Designing a minibinder for a GDSL esterase/lipase

The target is a GDSL esterase/lipase from Erythranthe guttata.

Target sequence: MYKLQGVINLGVRRVVIPGIFPIGCLPIYKTLFQSNVSTNYDENQCLNQLNDLAKNHNEQLQEGINGLMRENPNAVLVYGDYYQAYKHLHRIATLNDFDTERACCGIGGDYNFNVTTMCGLGGVNNFMGRNRYISWDGINLTRIGNKIMVNWLIRKIVPRLQCQS

Starting minibinder: MSPLEKIIEATWDYLEDMDDGDVVVDVFTMPKPNGSDDDGEDNQVIVFIYEDADGNTYYVVFAHDDEDDEVYVDIIN

Folding the sequences together gives this model.
């Protein structure tokens, strides 16, 4: 019991700061920025410009974290590469024939997302096949999507924690 | 109860059932991965790093699933 409380106290001192997803892959953004120009999409059918914006944000975030740690040498800040974690999820999902394009819960459109008729509103319900999707509602991941991302993230984060302790 | 409070309760329940030879050697949290810009403290994943009696490391992950309002526990070796 005493040893557990000490480990918990150390854990809360270390902050994981997440990068943003490749938002060009998300059903909400693919719906909102849908284009007939095929060169706007990468090989995974994700919007290039939105993913470039996310990459730029994540680069600035990492530089900010490094600056904060230099100014506060007793702080433990770990950059969470959620961008790459999502890309891993997308690759695994594609290889296992998961739906990587559409929301599980939604009504209509190429990506099963509609900003005016979102999941949780009348006529929009849970879909029993959610184990075959990585997107729950076009914004949030399904449970299996979250599990795959968290598994990958842990493998990247734990070595960073061990090097700093 | 908030998602974080549910996770904390589940961690205490898990610790009551833990084998005598297994020990928690580390813990950390991370924001639950999602596509929203939600920075709420209640949307966390808790990761415990365990060492079994043989010295092998494994991870126990606690996360709240908004879809059914339940806490799920995953073990990663």
């Amino acid at each position: 019991m005493y040893k557990l409380q000490g480990v918990i106290n150390l854990g809360v001192r270390r902050v994981v700061i997440p990068g943003i997803f490749p938002i060009g892959c998300l059903p909400i953004y693919k719906t909102l920025f849908q284009s007939n120009v095929s060169t706007n999409y990468d090989e995974n059918q994700c919007l290039n410009q939105l993913n470039d914006l996310a990459k730029n944000h994540n680069e600035q975030l990492q530089e900010g974290i490094n600056g904060l740690m230099r100014e506060n040498p007793n702080a433990v800040l770990v950059y969470g590469d959620y961008y790459q974690a999502y890309k891993h999820l997308h690759r695994i999902a594609t290889l296992n024939d998961f739906d990587t394009e559409r929301a599980c819960c939604g009504i209509g459109g190429d990506y099963n997302f509609n900003v005016t008729t979102m999941c949780g509103l009348g006529g929009v319900n849970n879909f029993m096949g959610r184990n075959r999707y990585i997107s729950w509602d076009g914004i949030n991941l399904t449970r299996i999507g979250n599990k795959i991302m968290v598994n990958w993230l842990i493998r990247k984060i734990v070595p960073r924690l061990q090097c700093q302790s | 109860m908030s998602p974080l409070e549910k996770i904390i309760e589940a961690t205490w329940d898990y610790l009551e059932d833990m084998d005598d030879g297994d020990v928690v050697v580390d813990v950390f949290t991370m924001p639950k991965p999602n596509g929203s810009d939600d920075d709420g403290e209640d949307n966390q994943v808790i990761v415990f790093i365990y060492e079994d009696a043989d010295g092998n490391t494994y991870y126990v992950v606690f996360a709240h699933d908004d879809e059914d309002d339940e806490v799920y526990v995953d073990i990663i070796n």

None of these binders has been made or tested, so every structure and outcome here is a prediction.

1. Thr29Phe, in the binder's first strand, is predicted to diminish binding sharply. Thr29 only grazes the target's Val16, and with phenylalanine the binder cannot be placed reliably. The ring may be too bulky here, though no contacts are available to confirm that. The starting design remains the incumbent.

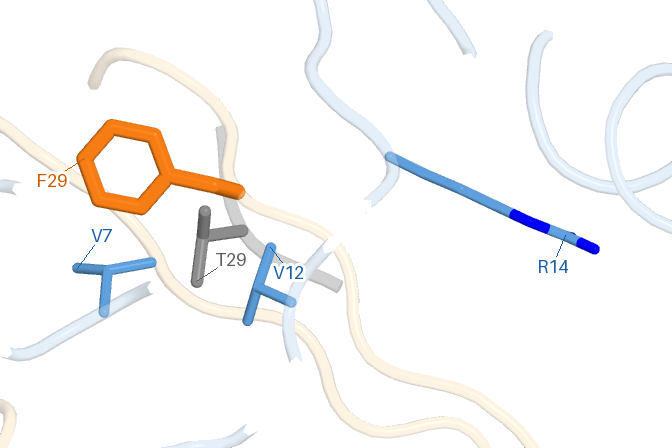
Thr29Phe near the target's Val7, Val12 and Arg14, with the old side chain in gray, the new one in orange and target residues in blue. The close-ups each come from a single predicted structure, whose polar contacts are dashed; some don't hold up in repeat predictions, and the text doesn't count them.

2. Together, Val27Ile, Gly35Phe and Ile76Val are expected to reduce affinity greatly. In the incumbent, first-strand Val27 lies against the target's Val7 and Ile8 and hydrogen-bonds through its backbone to Arg14. Loop residue Gly35 makes a backbone-to-backbone hydrogen bond with the target's Ile139, and fourth-strand Ile76 rests on the target's Asn151. The candidate has no dependable bound structure, so no single change can be blamed.

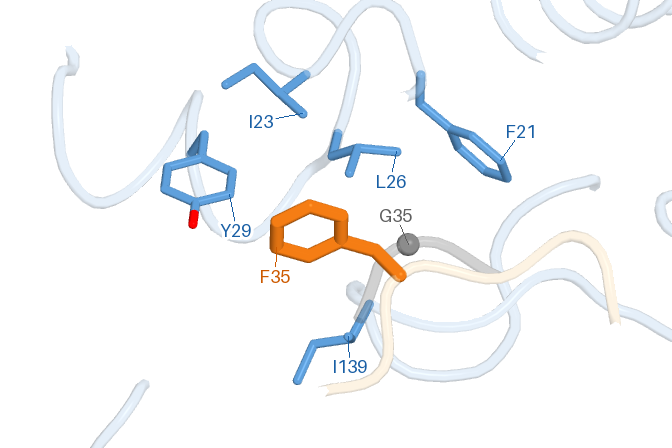
Gly35Phe with the target's Phe21, Ile23, Leu26, Tyr29 and Ile139.

3. Gly35Phe alone is predicted to diminish binding. The ring finds hydrophobic partners in the target's Ile23, Leu26 and Tyr29, but the bond to Ile139 disappears. Elsewhere, binder Met30 gains the target's Ile154, while binder Leu15, Val27 and Asp65 lose contacts. Making room for the ring seems to disturb more than it repays.

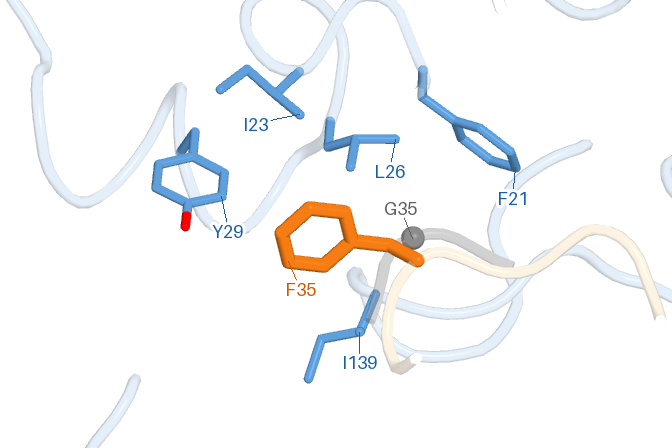
Gly35Phe beside the target's Phe21, Ile23, Leu26, Tyr29 and Ile139.

4. With Asp26Ser, Pro33Val and Asn77Gln, the candidate is expected to have much lower affinity. Serine cannot keep the salt bridge from first-strand Asp26 to the target's Arg14. Valine replaces a rigid loop proline nestled among the target's Phe21, Tyr82, Met149 and Val150. Terminal Asn77 only brushes the target's Arg155, so the other changes are likelier culprits, but the binder's position becomes too uncertain to tell.

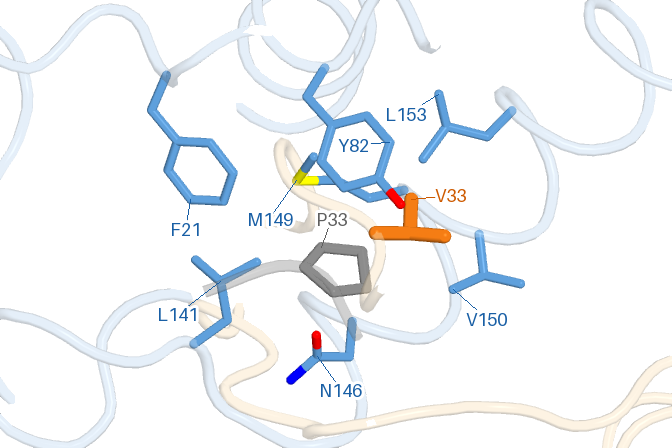
Pro33Val laid onto the earlier design's pose, among target residues including Phe21, Tyr82, Met149 and Val150.

5. Asp37Gly is predicted to boost binding greatly, and the candidate becomes the incumbent. Neither residue at this loop position touches the target steadily, and binder Glu67 even stops packing against the target's Arg130, so contacts don't explain the gain. Glycine may let the loop bend more easily, or ease repulsion in a stretch crowded with acidic residues.

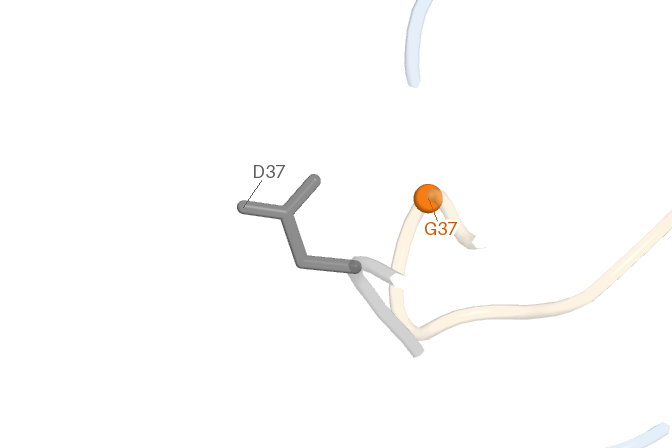
Asp37Gly, with no target residue close enough to be drawn.

6. Val27Ala is expected to leave affinity about the same. In the new incumbent, Val27 leans on the target's Leu10, whereas alanine meets Val12. Binder Phe28 also picks up the target's Arg14, and binder Tyr72 gains a hydrogen bond to the target's Arg143. A smaller hydrophobic side chain appears sufficient, but it brings no advantage and valine stays.

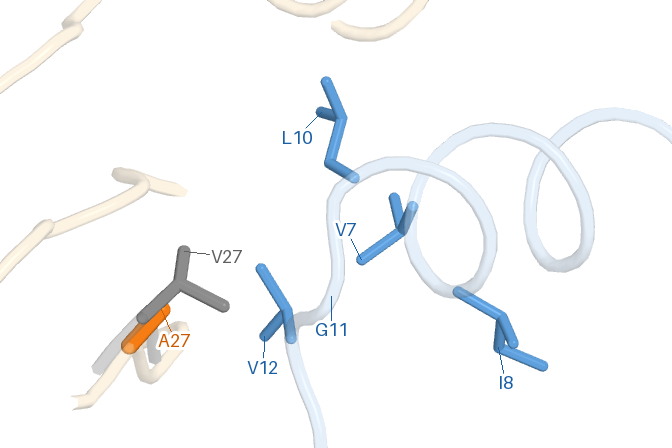
Val27Ala with the target's Val7, Ile8, Leu10, Gly11 and Val12.

7. The combination of Val27Ile, Glu67Lys and Asn77Glu is predicted to diminish binding severely. Isoleucine touches the target's Val7 instead of Leu10. In the loop after the binder's third strand, lysine still lies against the target's Trp136 but lacks Glu67's hydrogen bond to it. Glu77 loses the backbone hydrogen bond that Asn77 now makes to the target's Arg155. Placing lysine near the target's Arg130 could also cost something, though these effects cannot be separated.

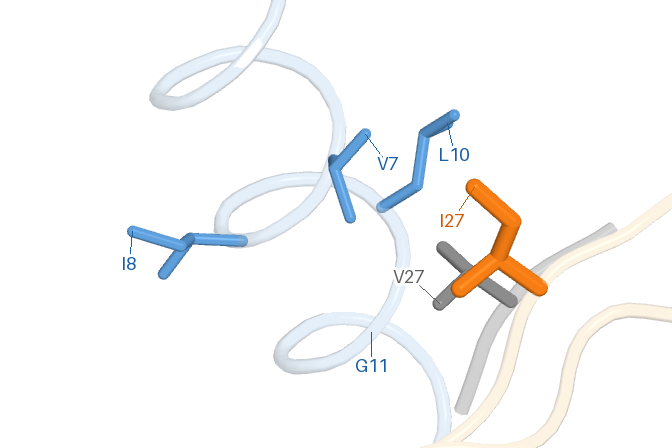
Val27Ile with the target's Val7, Ile8, Leu10 and Gly11.

8. Leu15Ile, Gly35Ala and Asn77Asp are expected to reduce affinity substantially. Position 15, in the binder's helix, has no steady target contact before or after. Ala35 trades the Ile139 bond for contact with the target's Phe21, and Asp77 gives up the bond to the target's Arg155. Binder Tyr72 gains a hydrogen bond to the target's Arg143, apparently without compensating. Like the previous candidate, this one makes position 77 acidic, which is suggestive but inconclusive.

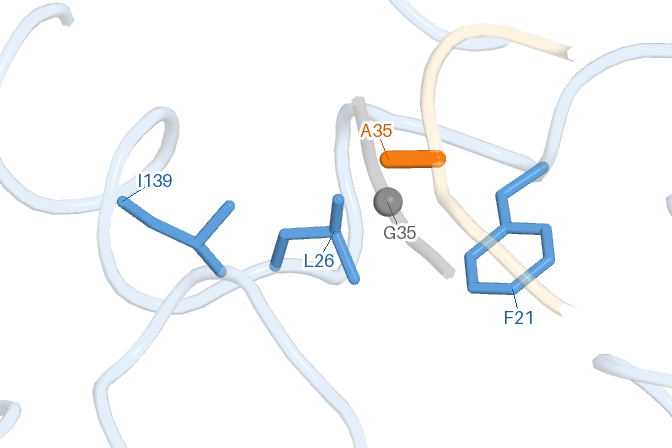
Gly35Ala with the target's Phe21, Leu26 and Ile139.

9. Met18Val, Pro31Ile and Asn34Val are predicted to diminish binding heavily. The binder's loop residues contribute little directly: Met18 has no lasting contact, and Asn34 skims the target's Phe21, Ile139 and Asn140. First-strand Pro31, however, sits against the target's Pro18 and hydrogen-bonds through its backbone to Tyr82. Losing proline's fixed geometry could explain why no convincing complex emerges, but that change is not tested alone.

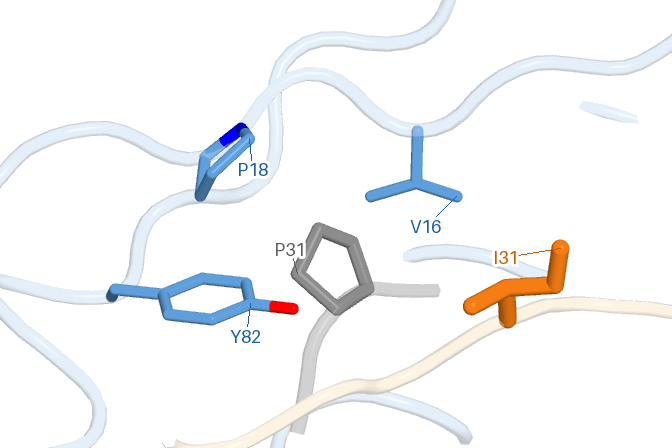
Pro31Ile laid onto the earlier design's pose, with the target's Val16, Pro18 and Tyr82.

10. Gly35Phe, now on the incumbent carrying Gly37, is expected to reduce affinity by a wide margin. The ring again reaches the target's Ile23, Leu26 and Tyr29, and also touches Ile139, but the backbone hydrogen bond is gone. In both backgrounds, extra hydrophobic contact seems a poor trade for the bulk it puts in this loop.

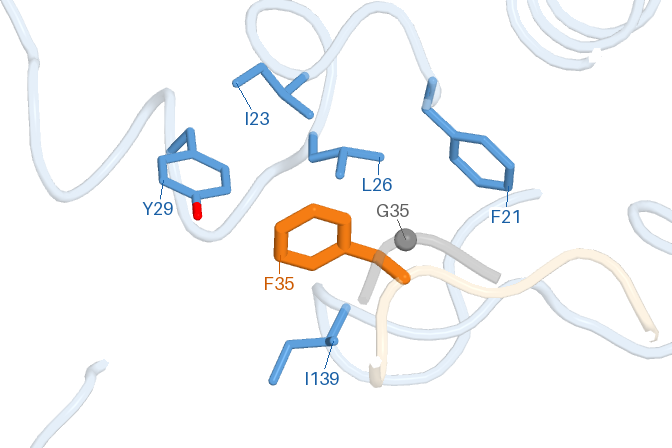
Gly35Phe among the target's Phe21, Ile23, Leu26, Tyr29 and Ile139.

11. Pro33Trp is predicted to diminish binding drastically. Proline fits the hydrophobic pocket formed by the target's Phe21, Tyr82, Met149 and Val150, while tryptophan leaves the binder without a trustworthy placement. Because this change stands alone, it points directly to position 33. The pocket probably needs proline's compact shape, its restraint on the backbone, or both.

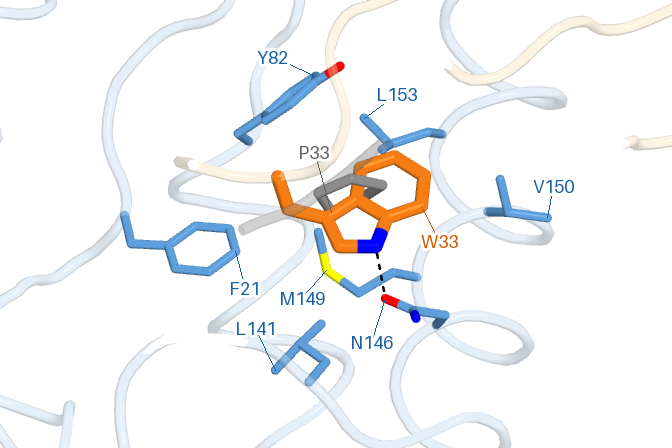
Pro33Trp with target residues including Phe21, Tyr82, Met149 and Val150.

12. Combining Pro33Glu, Val47Ala and Tyr72Leu is expected to reduce affinity greatly. Glutamate brings a charge to that same hydrophobic pocket. Alanine shortens second-strand Val47, which meets the target's Ile154, and leucine removes the fourth-strand ring lying against the target's Arg143. No reliable complex results, as with the other Pro33 replacements, although any of these changes could contribute.

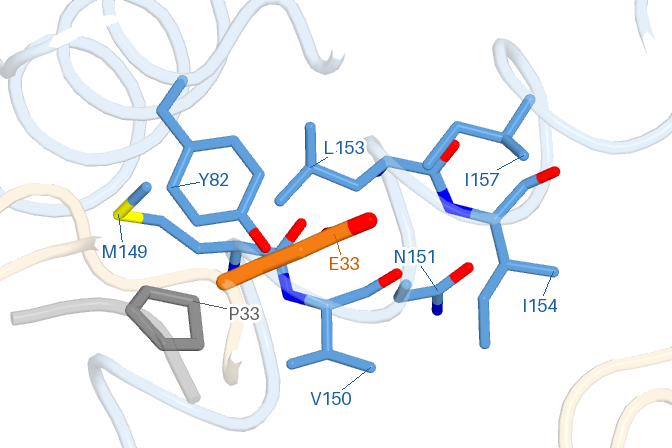
Pro33Glu laid onto the earlier design's pose, with target residues including Tyr82, Met149, Val150 and Leu153.

13. Val23Glu, Tyr50Ala and Glu67Asn are predicted to boost binding, and all three pass into the new incumbent. Positions 23 and 50, in the binder's first and second strands, have no steady target contact in either design. Asn67 stays against the target's Trp136 without glutamate's hydrogen bond, and binder Val27 loses the target's Leu10. These contacts don't account for the improvement, and no one change can take credit. They do suggest that the missing Trp136 bond was not enough to explain candidate 7.

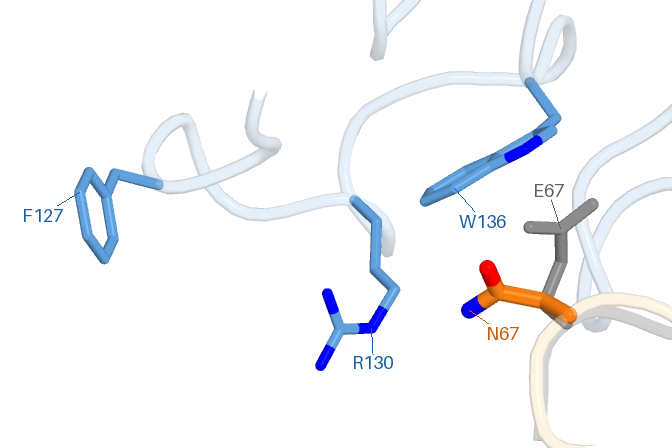
Glu67Asn with the target's Phe127, Arg130 and Trp136.

14. A candidate with Tyr59Ser, Asp68Asn and Tyr72Arg is expected to have far lower affinity. Third-strand Tyr59 covers the target's Ile154 and Val158, whereas serine scarcely reaches Ile154. Loop residue Asp68 loses its salt bridge to the target's Arg143 on becoming asparagine. Arg72 sets a positive charge beside that same arginine and lacks tyrosine's hydrogen bond to the target's Asn146. Contacts along the binder's first strand shift too. Lost hydrophobic cover and charge repulsion plausibly add up.

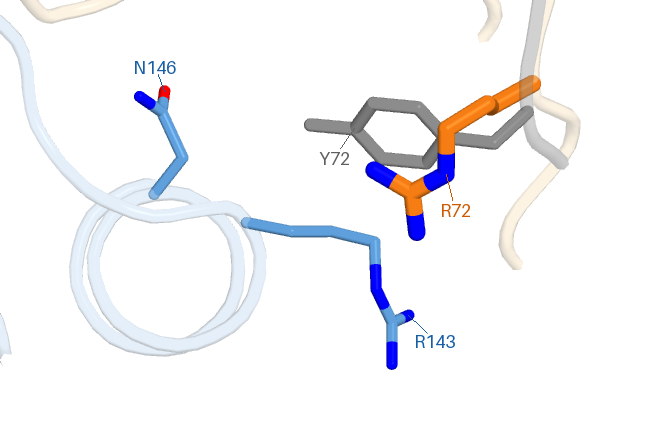
Tyr72Arg with the target's Arg143 and Asn146.

15. Gly35Ser is predicted to leave binding essentially unchanged, so the incumbent keeps glycine. Serine touches the target's Phe21 and moves the backbone hydrogen bond there from Ile139. Nearby, binder Pro31 takes over packing against the target's Tyr82 from Met30 and Pro33, Met30 gains the target's Val150, and binder Lys32 leaves the target's Asn146. The Ile139 bond thus looks replaceable when a small residue finds another backbone partner, which phenylalanine and alanine did not.

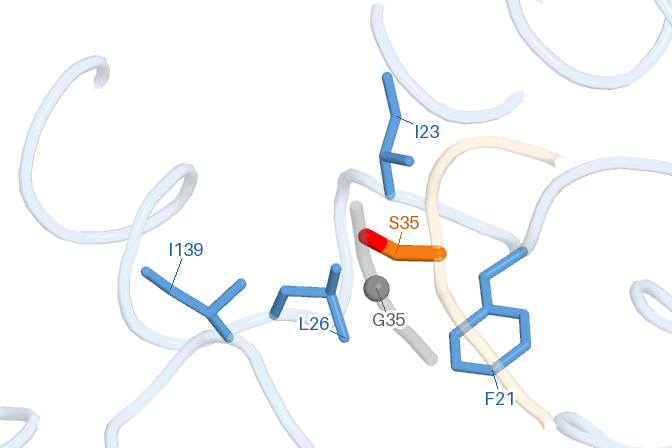
Gly35Ser with the target's Phe21, Ile23, Leu26 and Ile139.

16. Asp74Leu, in the binder's fourth strand, is expected to reduce affinity. Both side chains lie against the target's Lys147, but only aspartate complements its charge, which may matter even without a steady salt bridge in the incumbent. Binder Ile76 gains the target's Val150, while binder Trp12 and Lys32 lose the target's Leu4 and Asn146, respectively.

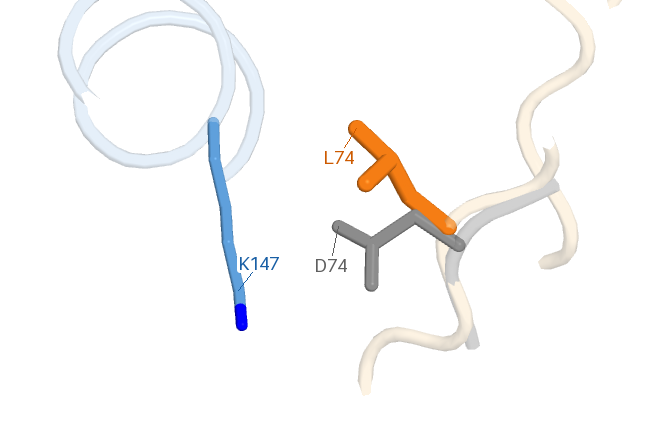
Asp74Leu with the target's Lys147.

17. Asp26Phe, Phe28Arg and Lys32Leu are predicted to diminish binding steeply. Phe26 cannot form the salt bridge with the target's Arg14. Arg28 puts a charge where a first-strand ring covered the target's Ile157, Val158 and Leu161, and Leu32 replaces the loop lysine resting on the target's Asn146. The first two look chemically mismatched, but with no credible bound structure their shares are unknown.

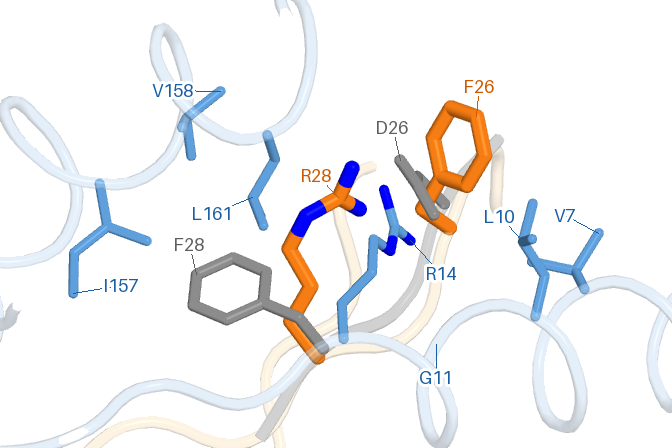
Phe28Arg and Asp26Phe laid onto the earlier design's pose, with target residues including Arg14, Ile157, Val158 and Leu161.

The best design overall is candidate 13, which carries Val23Glu, Asp37Gly, Tyr50Ala and Glu67Asn. Its interface is confidently modelled, and it is expected to bind far more strongly than the starting design.

Final sequence: MSPLEKIIEATWDYLEDMDDGDEVVDVFTMPKPNGSGDDGEDNQVIVFIAEDADGNTYYVVFAHDDNDDEVYVDIIN

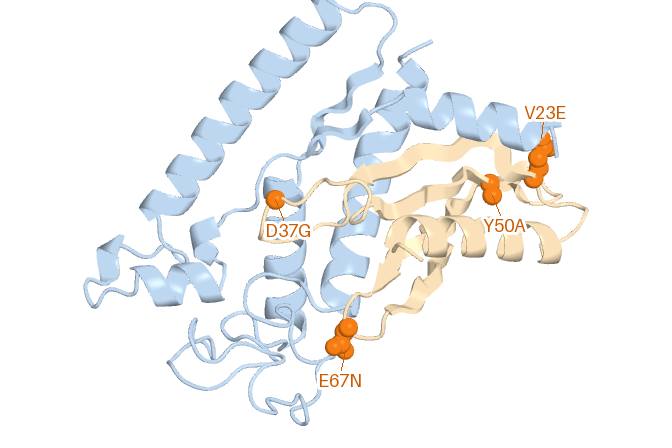
The final complex, with the target in pale blue, the binder in pale orange and side chains that differ from the start as orange spheres.

For this target, the predictions favor a hydrophobic center built on the binder's first strand and the loop after it. Phe28 covers the target's Ile157, Val158 and Leu161, Met30 and Pro31 meet the target's Val16 and Tyr82, and Pro33 fills the pocket beside the target's Phe21, Met149 and Val150. From neighboring strands, binder Val47, Ile49, Tyr59 and Val61 add nonpolar cover over the target's Val150, Ile154 and Val158. Around this center, the models favor acids facing the target's basic residues: Asp26 at Arg14, Asp65 and Asp68 at Arg143, and Asp74 at Lys147. Binder Tyr72 suits the target's Arg143 and Asn146, and binder Asn77 offers a backbone hydrogen bond to the target's Arg155. Many of these preferences rest on modelled contacts or grouped changes.

The single changes give the firmest guidance. They favor proline at binder position 33, glycine or serine at 35, valine or alanine at 27, aspartate at 74 and glycine at 37, where the largest predicted gain comes without any steady target contact. The predictions argue against large aromatic rings at 29, 33 and 35 and, more tentatively, against charges in the hydrophobic center or positive side chains facing the target's arginines.